Designing an antibody against a Tagabacteria translational repressor

The surface this antibody covers is mostly helical, with lysines and arginines scattered among hydrophobic side chains and a short loop joining the helices. It belongs to the cytotoxic translational repressor of a toxin-antitoxin stability system from Candidatus Tagabacteria.

Target sequence, possibly one domain of the protein: MDRINKFLKSLSLSRRKEIRVLVERILKKDLINLDCKKLRGFSDIYRVRQGKIRIIFQKNIKEKNMIIVIKNRKEGTYKFSKKGP

Starting antibody variable domains: VH: QVQLQQSGAELARPGASVKLSCKASGYTFTRYAISWVKQRTGQGLEWIGENAPLFGSTYHNEKFRGKATLTADKSSSTAYVQLSSLTSEDSAVYFCARDTDFSALAYWGQGTLVTVSA VL: DVLMTQTPLSLPVSLGDQASISCRSSQSLLDDDGNNYLEWYLQKPGQSPKLLIYKASNRASGVPDRFSGSGSGTDFTLKISRVEAEDLGVYYCFQLLFDPATFGGGTKLEIK

In silico complex, binder last:
């Protein structure tokens, strides 16, 4: 959450609202009609894309989905490793 | 139904602090953001900032940095603004307002009058 | 900060008249998604503001169809096709594309 909050601090009210709407949908597992794709090389990591916004999350069957990173389109590769809490 | 119930009027001396509350009901508190808006008597509206409980974060208009501190309590579904080092310029009505997925200030509290007087 | 300039400051009308209120922004409010992040509010005397229009042209729930918003980029207009007594008050435009979000100075709609 610290990295996510740092990113959001640089955004406008409208952009923060757009991200909040997407995050709420991801946490509720409401992925219908979202541009959502599984990341290559992972069994449970997905990316939602809307405009310039990218949200990377871990899909969980029995628990809530977990937001990993939120970033702009051209902020590099999706380099990360899965970590415990 | 969505309601934002704001705390009662405040009368304060210069240099003091006051903390205003906005109790939300009729929806899931973390689902939406709450903004604060200042209106001096006979004057226009100024956006102070917003609480985003989903992220546990607040975002301030830089003009109000150091003057207004926004907080929220999820357990009581209440947003707060604390005004510090009060001057006569802080005498105003302070509104809270909740957004929707499409719009910024769709549901408004009734406002809280703050009067700063020597 | 994005400056929001409303004209006129005061707009006297007779009931039944058409009214037109202008809002100009110092920066374009048209985002890459094709939406203009401009909202209109009405504040009646002694009341909280009320949302009328979002994204420049969409009426909020419960707002009569005599209200319409138009414009794009830096120039926006709110029109009231037939002014009623309940429409009197101060109208504010509001931009949320740039932080801080900013209001216009207001336009008072009042009886001649």
């Amino acid at each position: 959450m610290d990295r996510i909050n740092k990113f959001l601090k640089s955004l406008s009210l409208s952009r923060r609202k757009e991200i909040r709407v997407l995050v709420e949908r991801i946490l509720k597992k409401d992925l219908i009609n979202l541009d959502c794709k599984k990341l290559r090389g992972f069994s449970d990591i997905y990316r939602v894309r809307q405009g310039k916004i990218r949200i990377i999350f871990q899909k969980n069957i029995k628990e809530k989905n977990m937001i990993i990173v939120i970033k702009n389109r051209k902020e590099g590769t999706y380099k990360f490793s899965k970590k415990g809490p | 139904q969505v309601q934002l119930q704001q705390s009662g009027a405040e009368l304060a001396r210069p240099g003091a602090s006051v903390k205003l509350s906005c109790k939300a009901s009729g929806y899931t508190f973390t689902r939406y953001a709450i903004s604060w808006v200042k209106q001096r008597t006979g004057q226009g509206l100024e956006w102070i900032g917003e609480n985003a409980p989903l992220f546990g974060s607040t975002y301030h208009n830089e003009k109000f940095r150091g003057k207004a501190t926004l907080t929220a309590d999820k357990s009581s579904s209440t947003a707060y603004v604390q005004l510090s080092s009060l001057t006569s310029e802080d005498s105003a009505v302070y509104f809270c307002a909740r957004d929707t997925d499409f719009s910024a200030l769709a549901y408004w509290g009734q406002g809280t009058l703050v009067t700063v007087s020597a | 900060d994005v400056l929001m300039t409303q004209t006129p400051l005061s707009l006297p009308v007779s009931l039944g008249d058409q009214a037109s209120i202008s809002c100009r922004s110092s920066q374009s409010l048209l985002d890459d998604d094709g939406n203009n992040y401009l909202e209109w509010y009405l504040q009646k005397p002694g009341q909280s503001p009320k949302l009328l229009i979002y994204k420049a042209s969409n009426r909020a729930s419960g707002v009569p169809d005599r209200f319409s918003g138009s414009g794009s980029g830096t120039d926006f207009t709110l029109k009231i096709s037939r002014v009623e007594a309940e429409d009197l008050g101060v109208y504010y435009c509001f931009q949320l594309l740039f932080d801080p979000a900013t209001f216009g100075g207001g336009t008072k709609l009042e009886i001649k």

Antibody residues carry H: for heavy or L: for light and are numbered sequentially along each chain; target residues have no prefix. All structures and shifts in binding are computed, and none has been checked by experiment. Each trial is compared with the baseline, the best design so far, and its replacements are kept only where stated.

Trial 1 combines L:D31P and L:D99A, and predicted binding is much weaker. In the baseline, L:Asp31 forms a salt bridge with Arg15, while L:Asp99 pairs with Arg16 and hydrogen bonds to the Leu13 backbone. Neither new side chain can do this, but the variant cannot be placed reliably, leaving the cause open.

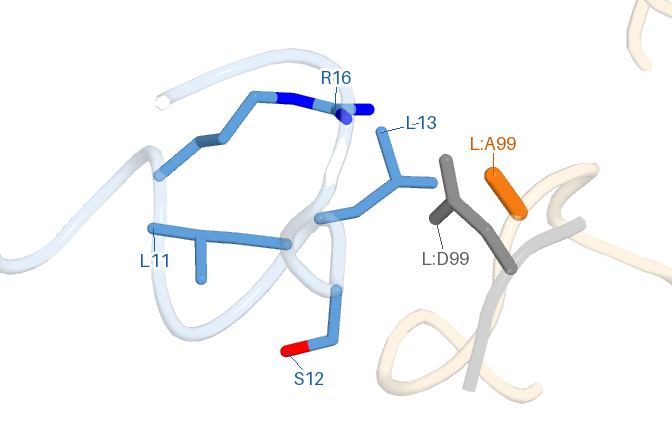
L:D99A beside Leu11, Ser12, Leu13 and Arg16, with the old side chain gray, the new one orange and target residues blue. In every panel, a dashed line is a polar contact in that particular model; the text counts only contacts that most of the models share.

Trial 2 makes H:S57L, H:D99N, L:L97R and L:F98I, which are predicted to be very damaging. No dependable pose emerges. Asparagine removes the charge that paired H:Asp99 with Arg20, and arginine adds positive charge near an already basic surface; either could contribute.

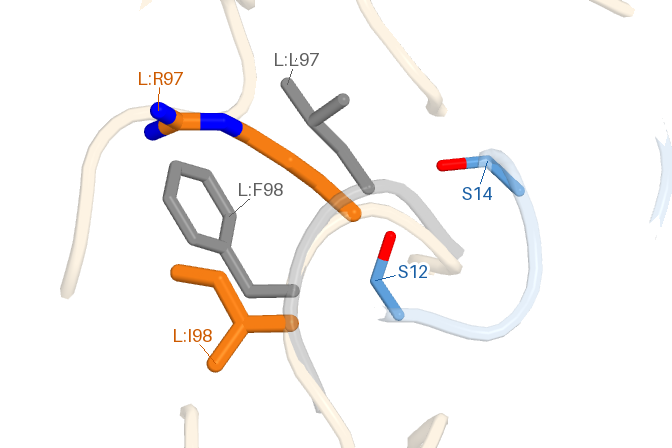
L:L97R and L:F98I with Ser12 and Ser14.

Trial 3, with H:E50W and L:Y37L, is far less likely to bind, by the model. H:Glu50 forms a salt bridge with Arg16, and L:Tyr37 rests against Ser14. The new contacts are uncertain, but a bulky, neutral tryptophan cannot reproduce that charge pairing.

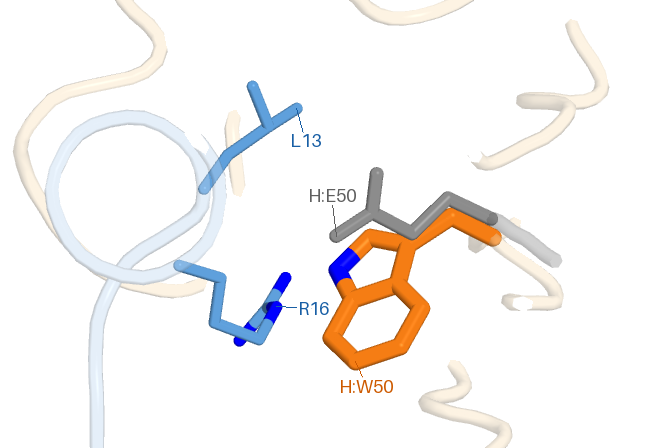
H:E50W superimposed on the baseline pose, near Leu13 and Arg16.

Trial 4 introduces H:F55W, H:T100D, H:D101F and L:D99R, and predicted binding falls sharply. The model finds no convincing complex. Arginine replaces an acidic partner of Arg16, inviting repulsion, and tryptophan may crowd the space H:Phe55 occupies among Ile4, Leu8, Arg20 and Val23.

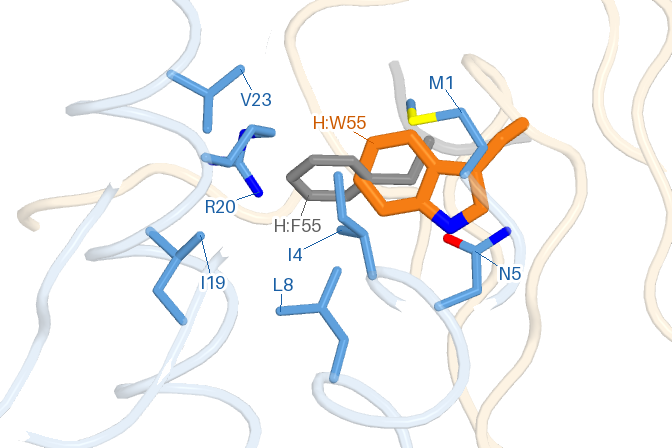
H:F55W overlaid on the baseline pose, among Met1, Ile4, Leu8, Arg20 and Val23.

Trial 5 tests H:R31M, H:A104F, L:Y37W and L:L96Y, and predicted binding is weaker. H:Phe104 reaches Lys17 and L:Trp37 adds contact with Glu18, but the H:Glu50 bridge to Arg16 disappears, along with H:Tyr59 packing against Leu8. The larger rings may shift the target away from existing partners.

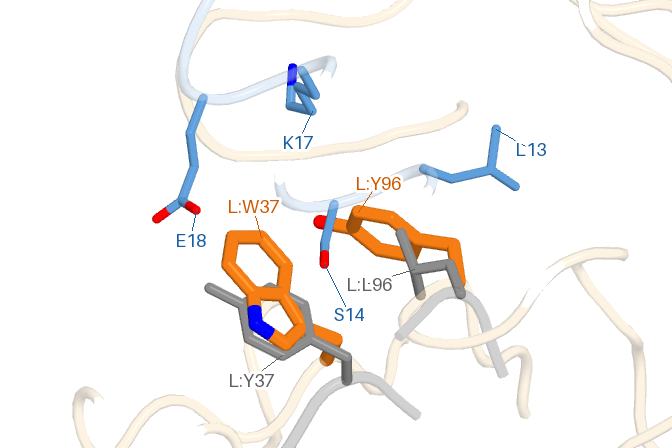
L:L96Y and L:Y37W with Leu13, Ser14, Lys17 and Glu18.

Trial 6 combines H:R31S, H:A33T, H:A104L and L:L97K, and is predicted to be advantageous. Whereas H:Arg31 lies near the like charges of Arg20 and Lys28, serine is neutral and hydrogen bonds to Arg20 and Glu24. H:Leu104 packs against Leu13, which alanine only grazes, and L:Lys97 makes main-chain hydrogen bonds with Leu13 and Ser14. H:Thr33 changes little. Reduced repulsion and a closer fit probably share the credit, and all four replacements enter the baseline.

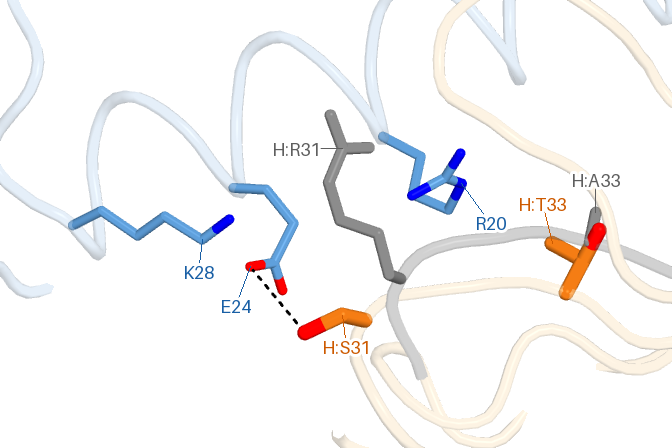
H:R31S and H:A33T with Arg20, Glu24 and Lys28.

Trial 7 pairs H:Y59V with H:D101Y, and predicted binding is far weaker. H:Tyr59 lies along Lys9 and Arg16, and H:Asp101 touches Val21. Valine offers less surface to those long side chains, and tyrosine removes a negative charge, though without a reliable pose both explanations are tentative.

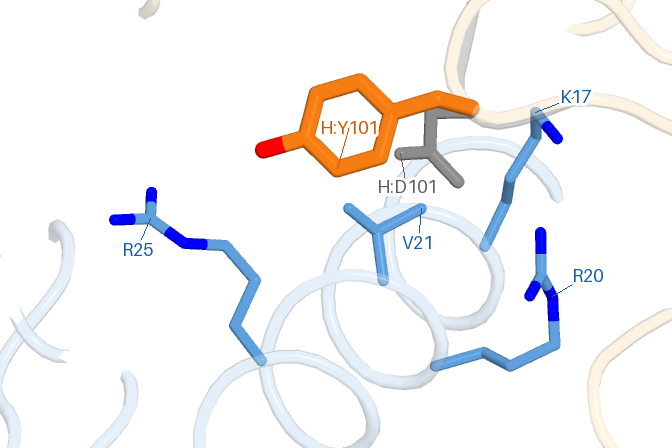
H:D101Y placed on the baseline pose, near Lys17, Arg20, Val21 and Arg25.

Trial 8 makes H:D101E and L:L96S, which are predicted to be tolerated, with no clear gain. Glutamate preserves both the charge and the Val21 contact. L:Ser96 loses a main-chain hydrogen bond to Ser14 at no evident net cost. The baseline stays.

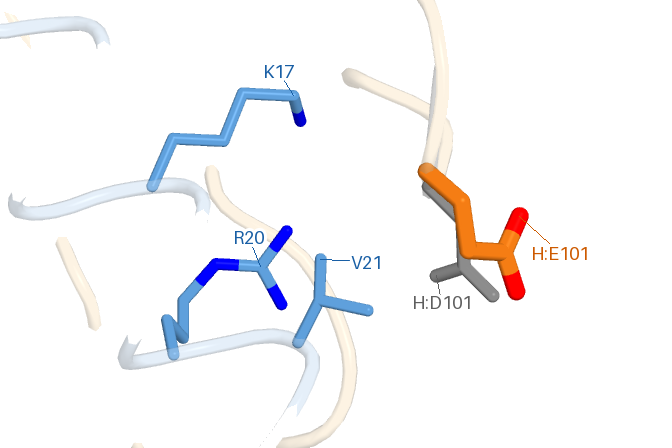
H:D101E with Lys17, Arg20 and Val21.

Trial 9, carrying H:S31A, H:D99T, H:F102L and L:Y37V, is much less likely to bind, by the model. It removes the hydroxyl that bonds to Glu24, the carboxylate bridging Lys17 and Arg20, and the ring against Ser14. No trustworthy pose remains, and these losses cannot be separated.

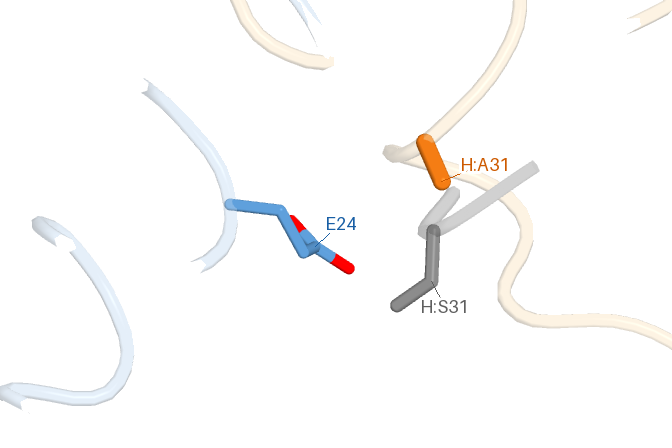
H:S31A beside Glu24.

Trial 10 introduces H:L54V and H:T100D, and predicted binding is stronger. Valine sits more loosely against Val23 than leucine does. H:Asp100 keeps a backbone hydrogen bond to Lys17 and adds one to Arg20, while L:Lys55 gains a salt bridge with Glu18. Extra negative charge plausibly suits this basic patch. Both replacements are carried forward.

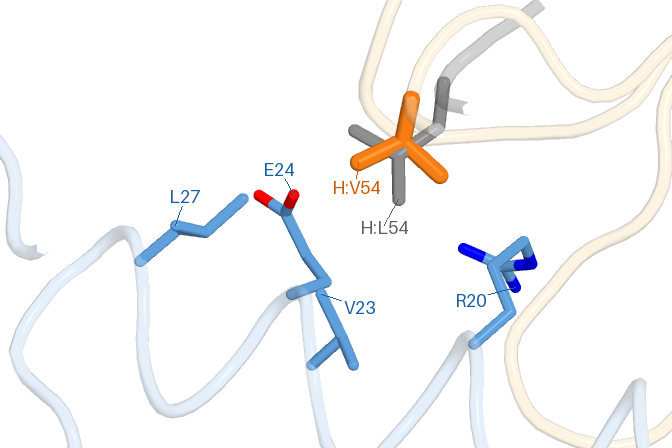
H:L54V with Arg20, Val23, Glu24 and Leu27.

Trial 11, with H:A52F, H:L105F, L:L96G and L:D99S, is more likely to bind, by the model. H:Phe52 packs against Leu8, Arg16 and Arg20, apparently filling space alanine leaves empty, while H:Phe105 only brushes Leu13. L:Gly96 extends its backbone hydrogen bonding from Ser14 to Ser12 and Leu13, perhaps because glycine lets the loops approach closely. The L:Asp99 bridge to Arg16 is lost, so it is dispensable in this combination. All four join the baseline.

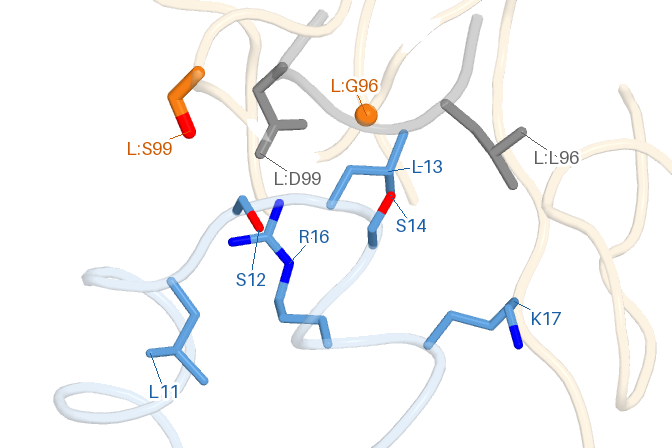
L:L96G and L:D99S with Leu11, Ser12, Leu13, Ser14, Arg16 and Lys17.

Trial 12 tests H:S31A, H:Y32T, H:S35Y and H:Y59T, and is predicted to be severely damaging. H:Thr59 still touches Arg16 but gives up Leu8 and Lys9, and H:Ala31 loses the hydrogen bond to Glu24. New packing between H:Tyr35 and Leu13 apparently fails to compensate.

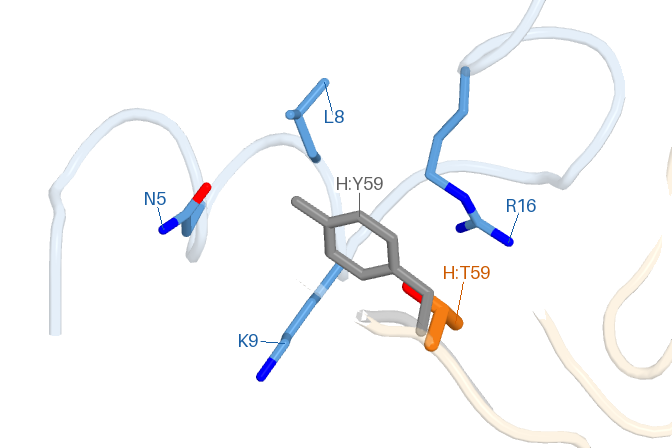
H:Y59T with Asn5, Leu8, Lys9 and Arg16.

Trial 13 combines H:S35V, H:Y59S, H:D100G and L:G96R, and predicted binding drops steeply. The variant has no settled placement. Possible causes include losing the H:Tyr59 ring, removing an acid near Arg20, and introducing a long side chain where glycine meets the target loop.

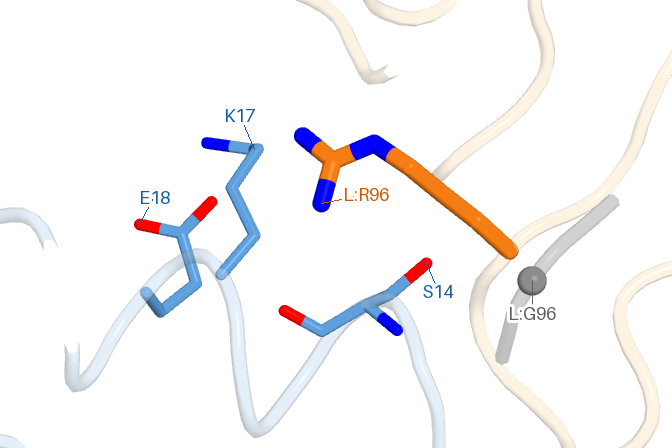
L:G96R superimposed on the baseline pose, near Ser14, Lys17 and Glu18.

Trial 14 makes H:Y32F and H:F102Y, and predicted binding is essentially unchanged. H:Phe32 lies against Arg20 as tyrosine does, suggesting that the hydroxyl is unnecessary, and either ring at H:102 only skims Lys17. Neither replacement is kept.

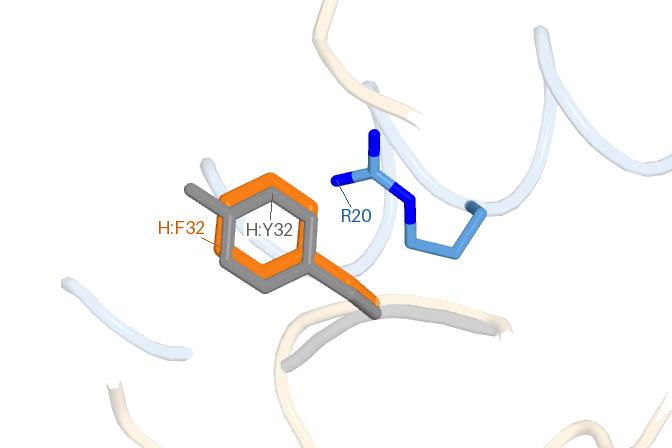
H:Y32F beside Arg20.

Trial 15 introduces H:F55K, H:Y59L, H:D99Y and H:F105L, which are predicted to be highly damaging. In the baseline, H:Phe55 nestles among Met1, Ile4, Leu8, Val23, Ile67 and Ile70, a hydrophobic setting likely to disfavor lysine. The H:Asp99 charge and H:Tyr59 ring also go, and no credible complex is found.

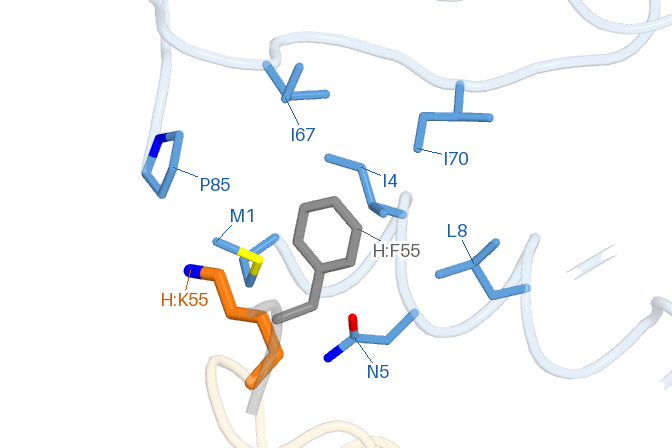
H:F55K overlaid on the baseline pose, among Met1, Ile4, Leu8, Ile67 and Ile70.

Trial 16, with H:E50D, H:V54A, L:Y37T and L:K97G, is far less likely to bind, by the model. Every side chain shrinks, and the pose becomes uncertain. Aspartate keeps the charge of H:Glu50 but may fall short of Arg16, while threonine probably cannot cover Ser14 and Glu18 as L:Tyr37 does.

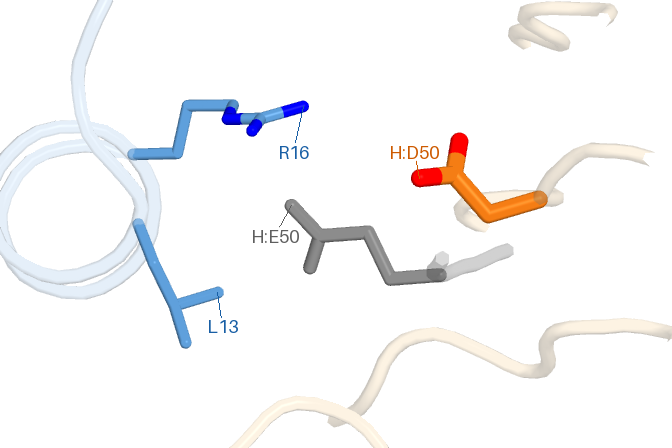
H:E50D with Leu13 and Arg16.

Trial 17 pairs H:G56D with L:G96N, and predicted binding is much weaker. L:Asn96 retains a hydrogen bond to Ser14 but loses those to Ser12 and Leu13, and the L:Lys55 bridge to Glu18 breaks. A disturbed loop fit is plausible, although H:Asp56, which like glycine makes no lasting target contact, could act indirectly.

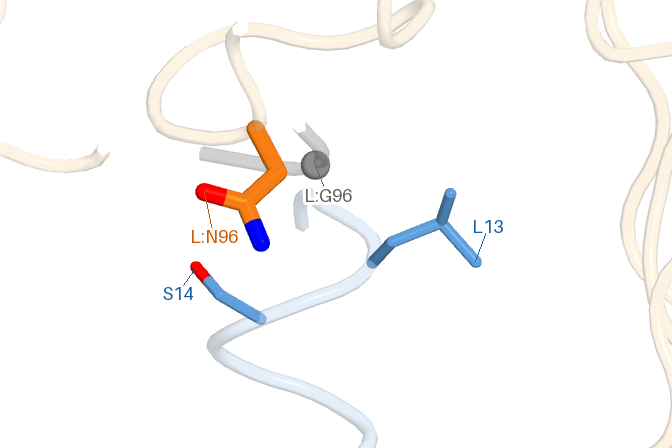
L:G96N with Leu13 and Ser14.

The best design is the baseline from trial 11, whose predicted binding is far stronger than that of the start, with a confidently modelled interface. It carries H:R31S, H:A33T, H:A52F, H:L54V, H:T100D, H:A104L, H:L105F, L:L96G, L:L97K and L:D99S.

Its sequence: VH: QVQLQQSGAELARPGASVKLSCKASGYTFTSYTISWVKQRTGQGLEWIGENFPVFGSTYHNEKFRGKATLTADKSSSTAYVQLSSLTSEDSAVYFCARDDDFSLFAYWGQGTLVTVSA VL: DVLMTQTPLSLPVSLGDQASISCRSSQSLLDDDGNNYLEWYLQKPGQSPKLLIYKASNRASGVPDRFSGSGSGTDFTLKISRVEAEDLGVYYCFQGKFSPATFGGGTKLEIK

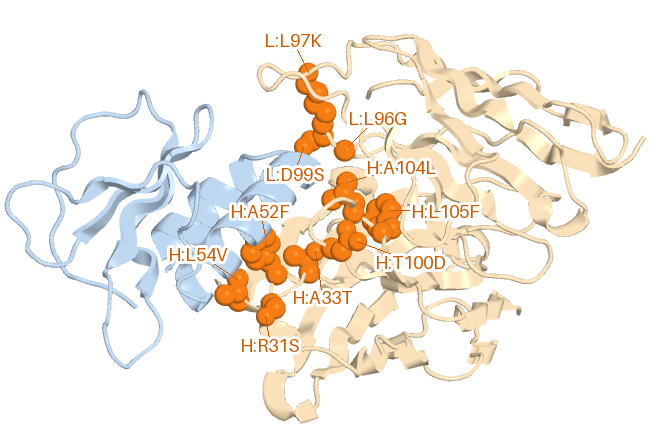
The whole final complex, with the target pale blue, the antibody pale orange and side chains that differ from the start as orange spheres.

Because every trial changes several residues, preferences at single positions remain inferences. The predictions favor acids facing the basic helix: H:Glu50 at Arg16, L:Asp31 at Arg15, and H:Asp99, H:Asp100 and H:Asp101 around Lys17 and Arg20, with glutamate tolerated at H:101. They favor aromatic rings around Leu8, supplied by H:Phe52, H:Phe55 and H:Tyr59, together with H:Leu104 against Leu13 and L:Tyr37 against Ser14. Small residues suit the close approaches: serine at H:31 for Glu24, and glycine at L:96 for backbone bonding to the loop from Ser12 to Ser14.

The predictions disfavor combinations that point positive charge at Arg16 or Arg20, put charge in the H:Phe55 pocket, shorten H:Tyr59, replace H:Glu50, H:Asp99 or L:Tyr37, or enlarge L:Gly96. The preferred binder matches the target's charges, covers its hydrophobic patch and leaves room for the two backbones to meet.